# A minibinder against an integron protein from Bermanella marisrubri

Target sequence: MFRESKLKHYLFLGLLVIAANKVCAESVPVMVGGYEELDACSTLAAITERMPLFSAPNASTKVVVTMEKGTYFVICDSAIGGWSGIVFGDDLSSCGLTSPIATRKPYGGECHSGWIKSEKIEIIAG

Starting minibinder: DPRKKVIKFMFLKYMNQTKLPKKEKKRRLIEKLKKLHKEKGLPFEPSEDPDKVDEDYLFKILDKNPKSEEVILQALKELRSQ

Backbone model:
Amino acid sequence: MFRESKLKHYLFLGLLVIAANKVCAESVPVMVGGYEELDACSTLAAITERMPLFSAPNASTKVVVTMEKGTYFVICDSAIGGWSGIVFGDDLSSCGLTSPIATRKPYGGECHSGWIKSEKIEIIAG
Amino acid sequence: DPRKKVIKFMFLKYMNQTKLPKKEKKRRLIEKLKKLHKEKGLPFEPSEDPDKVDEDYLFKILDKNPKSEEVILQALKELRSQ
Repeated sequence: MFRESKLKHYLFLGLLVIAANKVCAESVPVMVGGYEELDACSTLAAITERMPLFSAPNASTKVVVTMEKGTYFVICDSAIGGWSGIVFGDDLSSCGLTSPIATRKPYGGECHSGWIKSEKIEIIAG
Repeated sequence: DPRKKVIKFMFLKYMNQTKLPKKEKKRRLIEKLKKLHKEKGLPFEPSEDPDKVDEDYLFKILDKNPKSEEVILQALKELRSQ
């Protein structure tokens, strides 16, 4: 048909919209601080390979950002299924996590936060 | 320099979360840095005056000898655990 290539383009765009509607919108905040730790977050680590940071502890959720190999981050939370709730930024010292946080609360600072599977992590300091 | 950013983060955590006078925290850091450098066969030449200890003090140690990175991080980790 005379619009076959343009029709494929519109179908592709339409499929992208449909696929976007199937992306789970779930967002689970990363919790920081709490009674059980003096630290705001427990562990300093580095990513050992390039991997996505998810908005919830579920790989079907939105990718907040893609983390590059060697990025340093702090682990602040955990979830069932081997998920770690983390925070990172260009300067970890600017994430508001160097002082104690007495009450466990959602991370509300300016750094990236989200969820990764814990399998490709190098622990730097526990 | 990502190494310096990590060292800064760990230093600030130590200084902000350890319940000791600031000068005593710095004195303990000097003592631990000396001990660990000696154990690893690395020279330790920086000032032993606690009043000289800050982020730049640690950065100068790293700049002089890259092998000191792991010693600095180990010191800050162990002091926090005490």

All structures and changes in binding described here come from computation, not from measurement.

## Helix 1 and the patch around the target's V74

The first variant is F9M. The binder's F9, in helix 1, lies against the target's L44, V74, L92 and T98, and its backbone hydrogen-bonds to S93. The substitution is predicted to destabilize the complex greatly, so the starting design remains the parent sequence. No reliable binding pose emerges, but the interface may at this stage depend on the ring's broad hydrophobic surface.

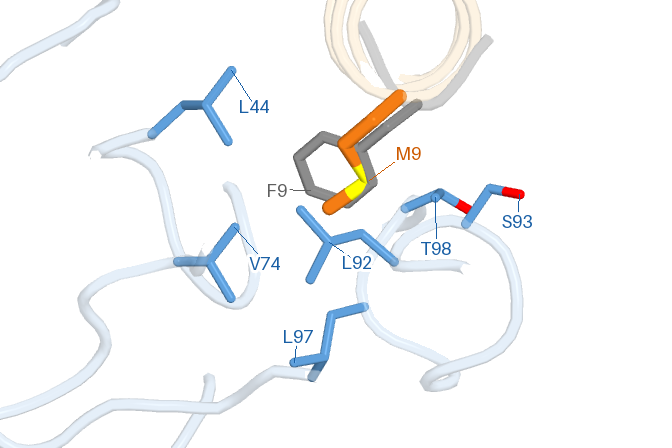
F9M beside the target's L44, V74, L92 and T98, with the old side chain gray, the new one orange and target residues blue. Only one of the repeated predictions is pictured each time, with dashes for its possible hydrogen bonds; some don't hold up in repeat predictions, and the text doesn't count them.

K8R/F9M/R80Q pairs that substitution with changes to two salt bridges: binder K8 to the target's D91, and R80, in helix 4, to the target's D39. This is predicted to destabilize the complex and is dropped. The setback is smaller than with F9M alone, but without a trustworthy pose the difference is unexplained.

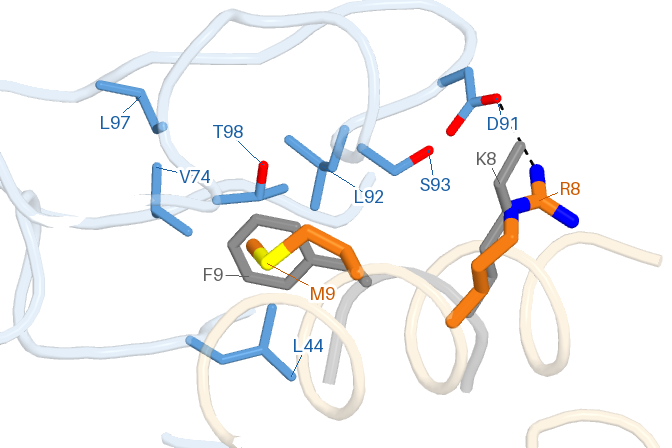
F9M and K8R with the target's V74, D91, L92 and S93.

K8R/M10N/L12R changes K8 along with M10, which touches the target's L44 and A125, and L12, which rests on its T98. Destabilization is predicted, and the parent sequence stands. The binder cannot be placed with confidence; making two greasy contact residues polar is a plausible cause.

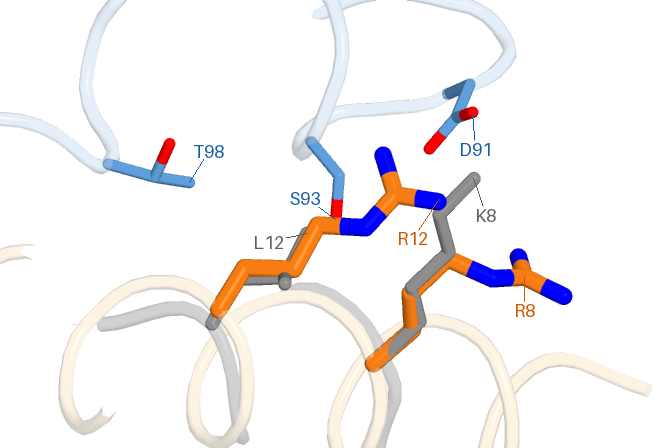
L12R and K8R near the target's D91, S93 and T98.

Next, K8E/F9W/L12F reverses the charge facing the target's D91 and enlarges the two side chains that meet its T98. The variant is predicted to be strongly destabilizing and is discarded, with no dependable pose. Charge repulsion or crowding could each be responsible.

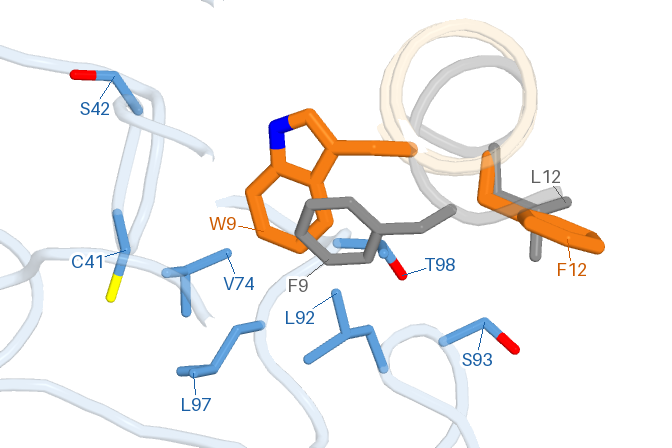
F9W and L12F with the target's V74, L92, L97 and T98.

## Around the edges and across the patch

In P2A/N16T/E69N, the binder's P2 sits against the target's Y72, E69 grazes that same ring, and N16 hydrogen-bonds to the target's T98 and S99. The prediction is a much less stable complex, so none is kept. The pose is again uncertain. A shorter threonine might not reach N16's partners, but that substitution is not tested alone.

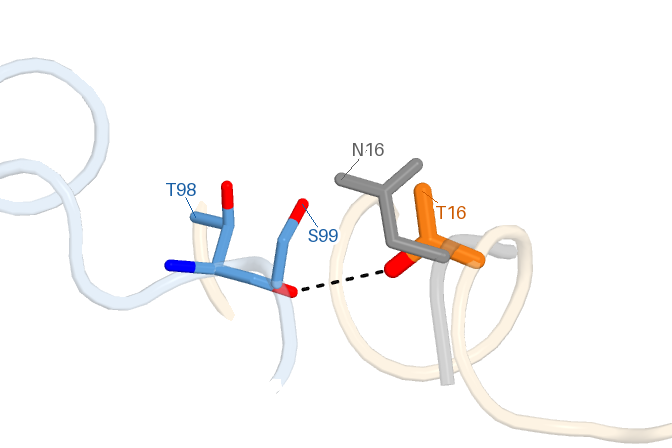
N16T beside the target's T98 and S99.

E70S changes a helix 4 residue with no persistent target contact. Predicted stability is essentially unchanged, and the parent sequence is retained. Serine makes no lasting contact either, which probably explains the indifference.

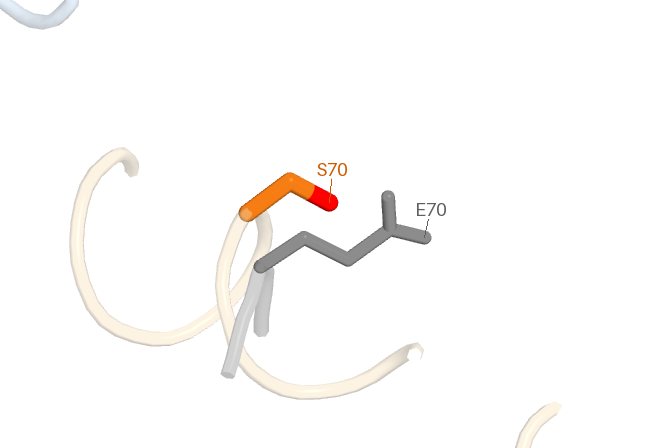
E70S, with no target residue near enough to be drawn.

F9I returns to the ring lying on the target's L44, V74 and L92. It is predicted to destabilize the complex severely and is rejected. With no credible pose to inspect, I can only infer that hydrophobicity is insufficient here and shape matters too: isoleucine is shorter and branches close to the backbone.

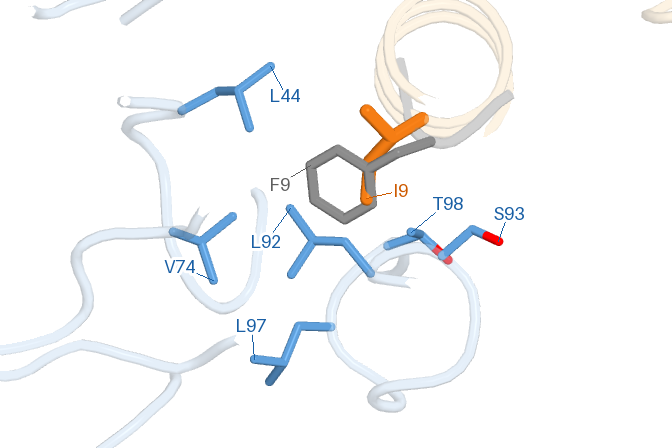
F9I with the target's L44, V74, L92 and T98.

## The target's D39 and T98–P100 loops, and their surroundings

Q17F replaces a helix 1 glutamine that touches the target's D39, S99 and P100 and hydrogen-bonds to the T98 backbone. This is predicted to stabilize the complex greatly, and the variant becomes the parent sequence. F17 lies against all four residues, although the glutamine's hydrogen bond is gone, as is the one from binder N16 to T98. A flat ring covering proline and the neighboring loop surfaces probably buries enough area to outweigh both.

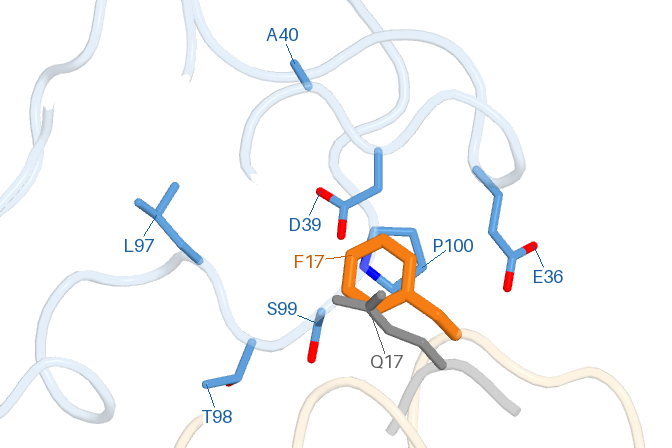
Q17F among the target's D39, T98, S99 and P100.

L12A trims the binder leucine resting on the target's T98. A large predicted destabilization rules it out. Alanine still touches T98, and N16 regains its bond there, but binder K13 loses a hydrogen bond to the target's C41 backbone and binder K77 leaves the target's A125. These distant losses suggest that leucine's bulk helps seat the whole binder.

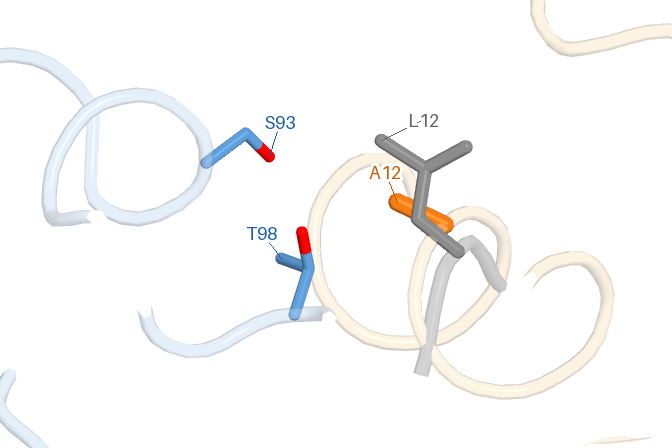
L12A near the target's S93 and T98.

K5I/F9H/F17H alters binder K5, now against the target's D91, and both phenylalanines, F9 on the hydrophobic patch and F17 on the loops. The complex is predicted to be far less stable, and the parent sequence is unchanged. I5 moves to the target's Y72, while H9 touches only L44, giving up V74, L92, S93 and T98. H17 hydrogen-bonds to D39 and the T98 backbone, but the K13–C41 and K77–A125 contacts disappear. A polar ring on the greasy patch is a likely culprit, though the three effects cannot be separated.

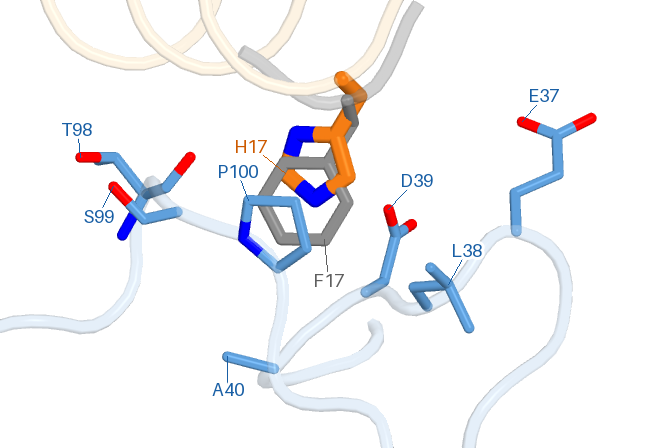
F17H with the target's D39, T98, S99 and P100.

Over on helix 4, L73H replaces a leucine that only brushes the target's I124. It is predicted to leave stability about where it was and is not adopted. Histidine makes fuller contact with I124, so an added contact at this edge need not bring any benefit.

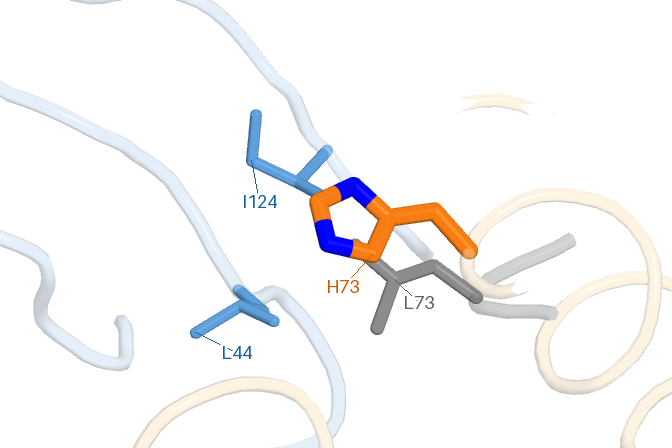
L73H beside the target's L44 and I124.

P2F/K5Y/F17K puts rings where the binder meets the target's Y72 and D91, and a lysine in place of the ring covering P100. It is predicted to destabilize the complex sharply and is set aside. No convincing pose results. Losing F17 probably contributes, even with acidic target residues nearby for lysine, but the added bulk could also hurt.

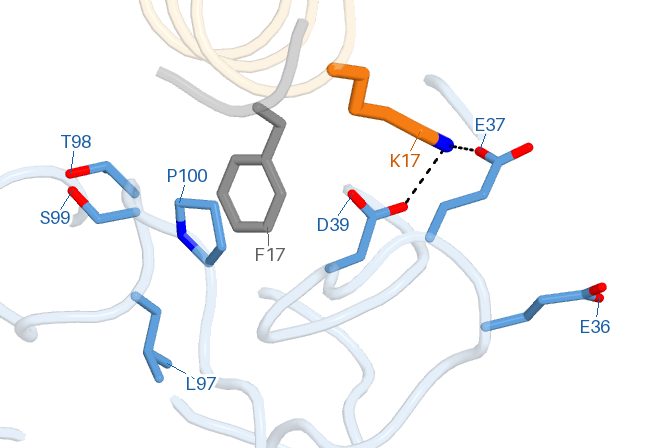
F17K near the target's E37, D39, T98 and P100.

K13L removes a binder lysine that forms a salt bridge with the target's D39, hydrogen-bonds to the C41 backbone and leans on T98. The substitution is predicted to destabilize the complex, so lysine stays. Leucine makes only glancing contact with L97 and T98, and binder N16 loses its bond to S99. The site appears to need a long side chain with a positive tip.

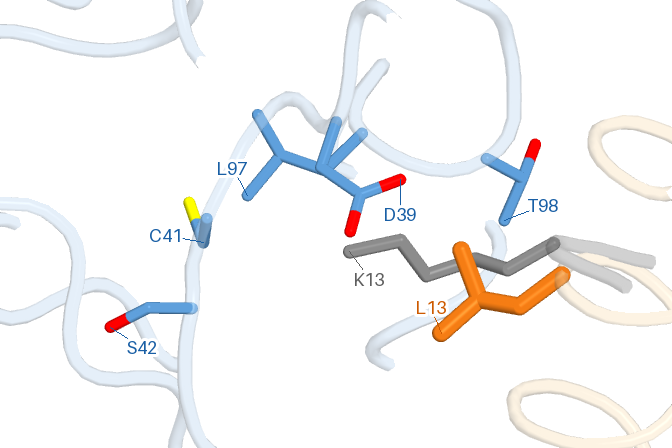
K13L with the target's D39, C41, L97 and T98.

## Helix 4 together with helix 1

F9M/E70K/Q74R changes the ring on the target's V74, L92 and T98, plus binder E70 and Q74, neither of which holds a steady contact. Together they are predicted to stabilize the complex, giving a new parent sequence. M9 touches the target's V74, L92 and S93, while K70 and R74 remain unengaged. Binder K13 gains a hydrogen bond to the target's L97 backbone, K77 gains one to the S42 backbone, and F17 reaches L38, although M10 leaves L44.

F9M alone was very costly in the starting design, so context matters. Perhaps with F17 holding the loops, a flexible methionine lets the helix settle differently. The added positive charge may also suit this acidic target, and this variant cannot apportion the credit.

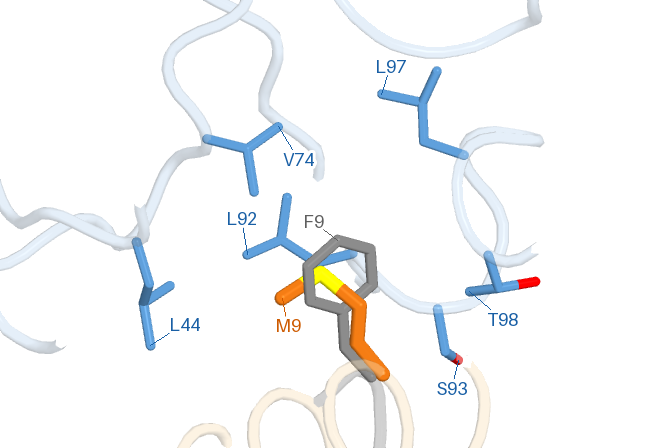
F9M against the target's V74, L92 and S93.

M9F/K13Y/K77A restores the ring on the patch and replaces two binder lysines: K13, bound to the target's D39, C41 and L97, and K77, which hydrogen-bonds to the S42 and G126 backbones. A much less stable complex is predicted, and the variant is abandoned. F9 adds contacts with L97 and T98, and Y13 hydrogen-bonds to D39, A40 and C41, but K13's salt bridge is gone and A77 keeps only a contact with A125. Binder K5 gains a salt bridge to the target's D90, while N16 loses its bond to S99. The new contacts probably cannot replace two well-placed positive charges.

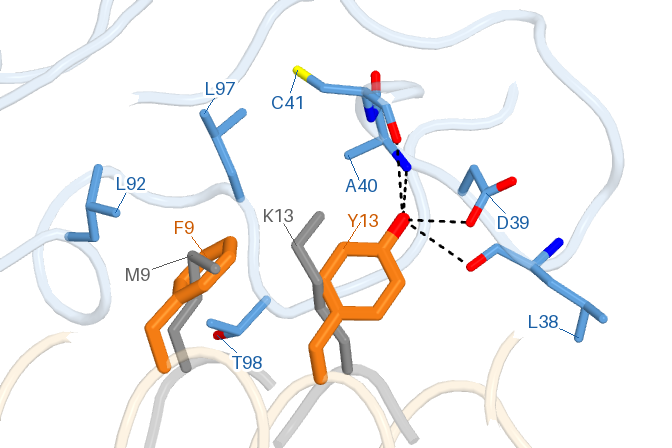
M9F and K13Y with the target's D39, C41, L92 and T98.

R80K exchanges the binder arginine that both lies against the target's D39 and pairs with its charge. The change is predicted to stabilize the complex and is carried into the parent sequence. Lysine keeps the salt bridge without the additional packing. The contacts do not explain the gain, though a slimmer group may fit better beside an aspartate shared with binder K13.

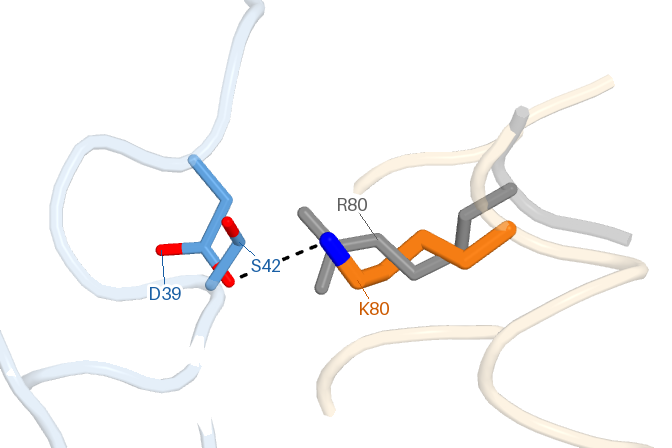
R80K near the target's D39 and S42.

M9F on its own replaces the methionine touching the target's V74, L92 and S93. It is predicted to destabilize the complex, so methionine is retained. The ring reaches L97 and T98 as well, but binder K5 and K13 lose their hydrogen bonds to the target's D90 and L97 backbones. In this background methionine itself is preferred, perhaps because the rigid ring nudges its neighbors out of position.

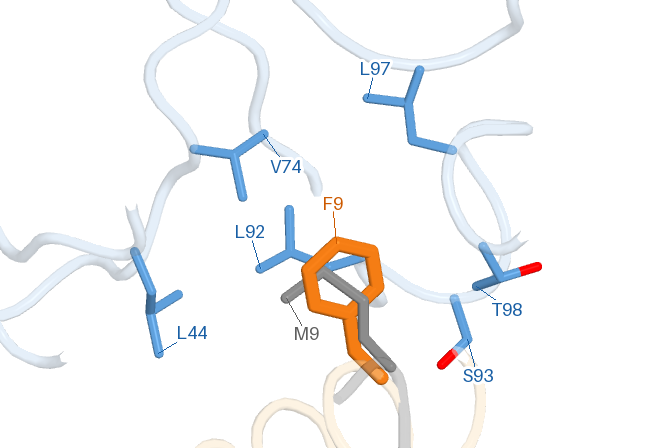
M9F with the target's V74, L92, L97 and T98.

## The interface as a whole

The best design carries F9M/Q17F/E70K/Q74R/R80K. It has a confidently modelled interface and is predicted to form a far more stable complex than the starting design.

Final sequence: DPRKKVIKMMFLKYMNFTKLPKKEKKRRLIEKLKKLHKEKGLPFEPSEDPDKVDEDYLFKILDKNPKSEKVILRALKELKSQ

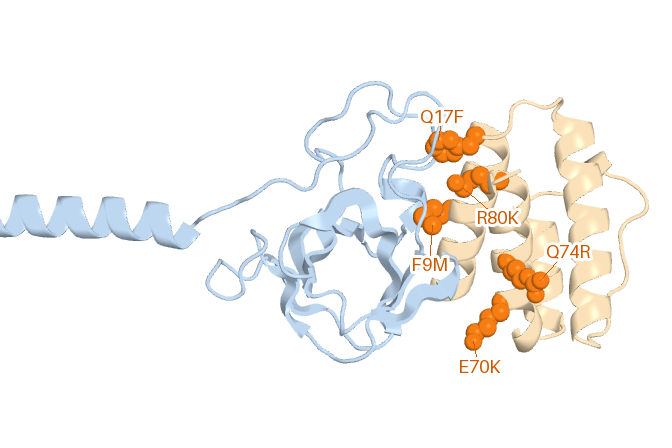
The whole final complex, with the target pale blue, the binder pale orange and side chains that differ from the start as orange spheres.

The predictions favor a binder whose helix 1 carries most of the interface. Position 17 does best with phenylalanine across the target's D39 and T98–P100 loops, the largest gain from a single substitution. Position 12 favors leucine's bulk against T98. Position 9 needs a well-shaped hydrophobic side chain on the target's V74 and L92: phenylalanine in the starting context, methionine once the other substitutions are present.

Around these, the predictions favor lysines at binder positions 13 and 80, both paired with the target's D39. Binder N16 and K77 hydrogen-bond to the target's loops and are sensible to keep, though neither was changed alone. The single substitutions tried at binder positions 70 and 73 make little difference. The models argue against shrinking L12, removing the charge at 13, or putting a branched or polar residue at 9, and against assuming that more contacts at one position mean a more stable complex.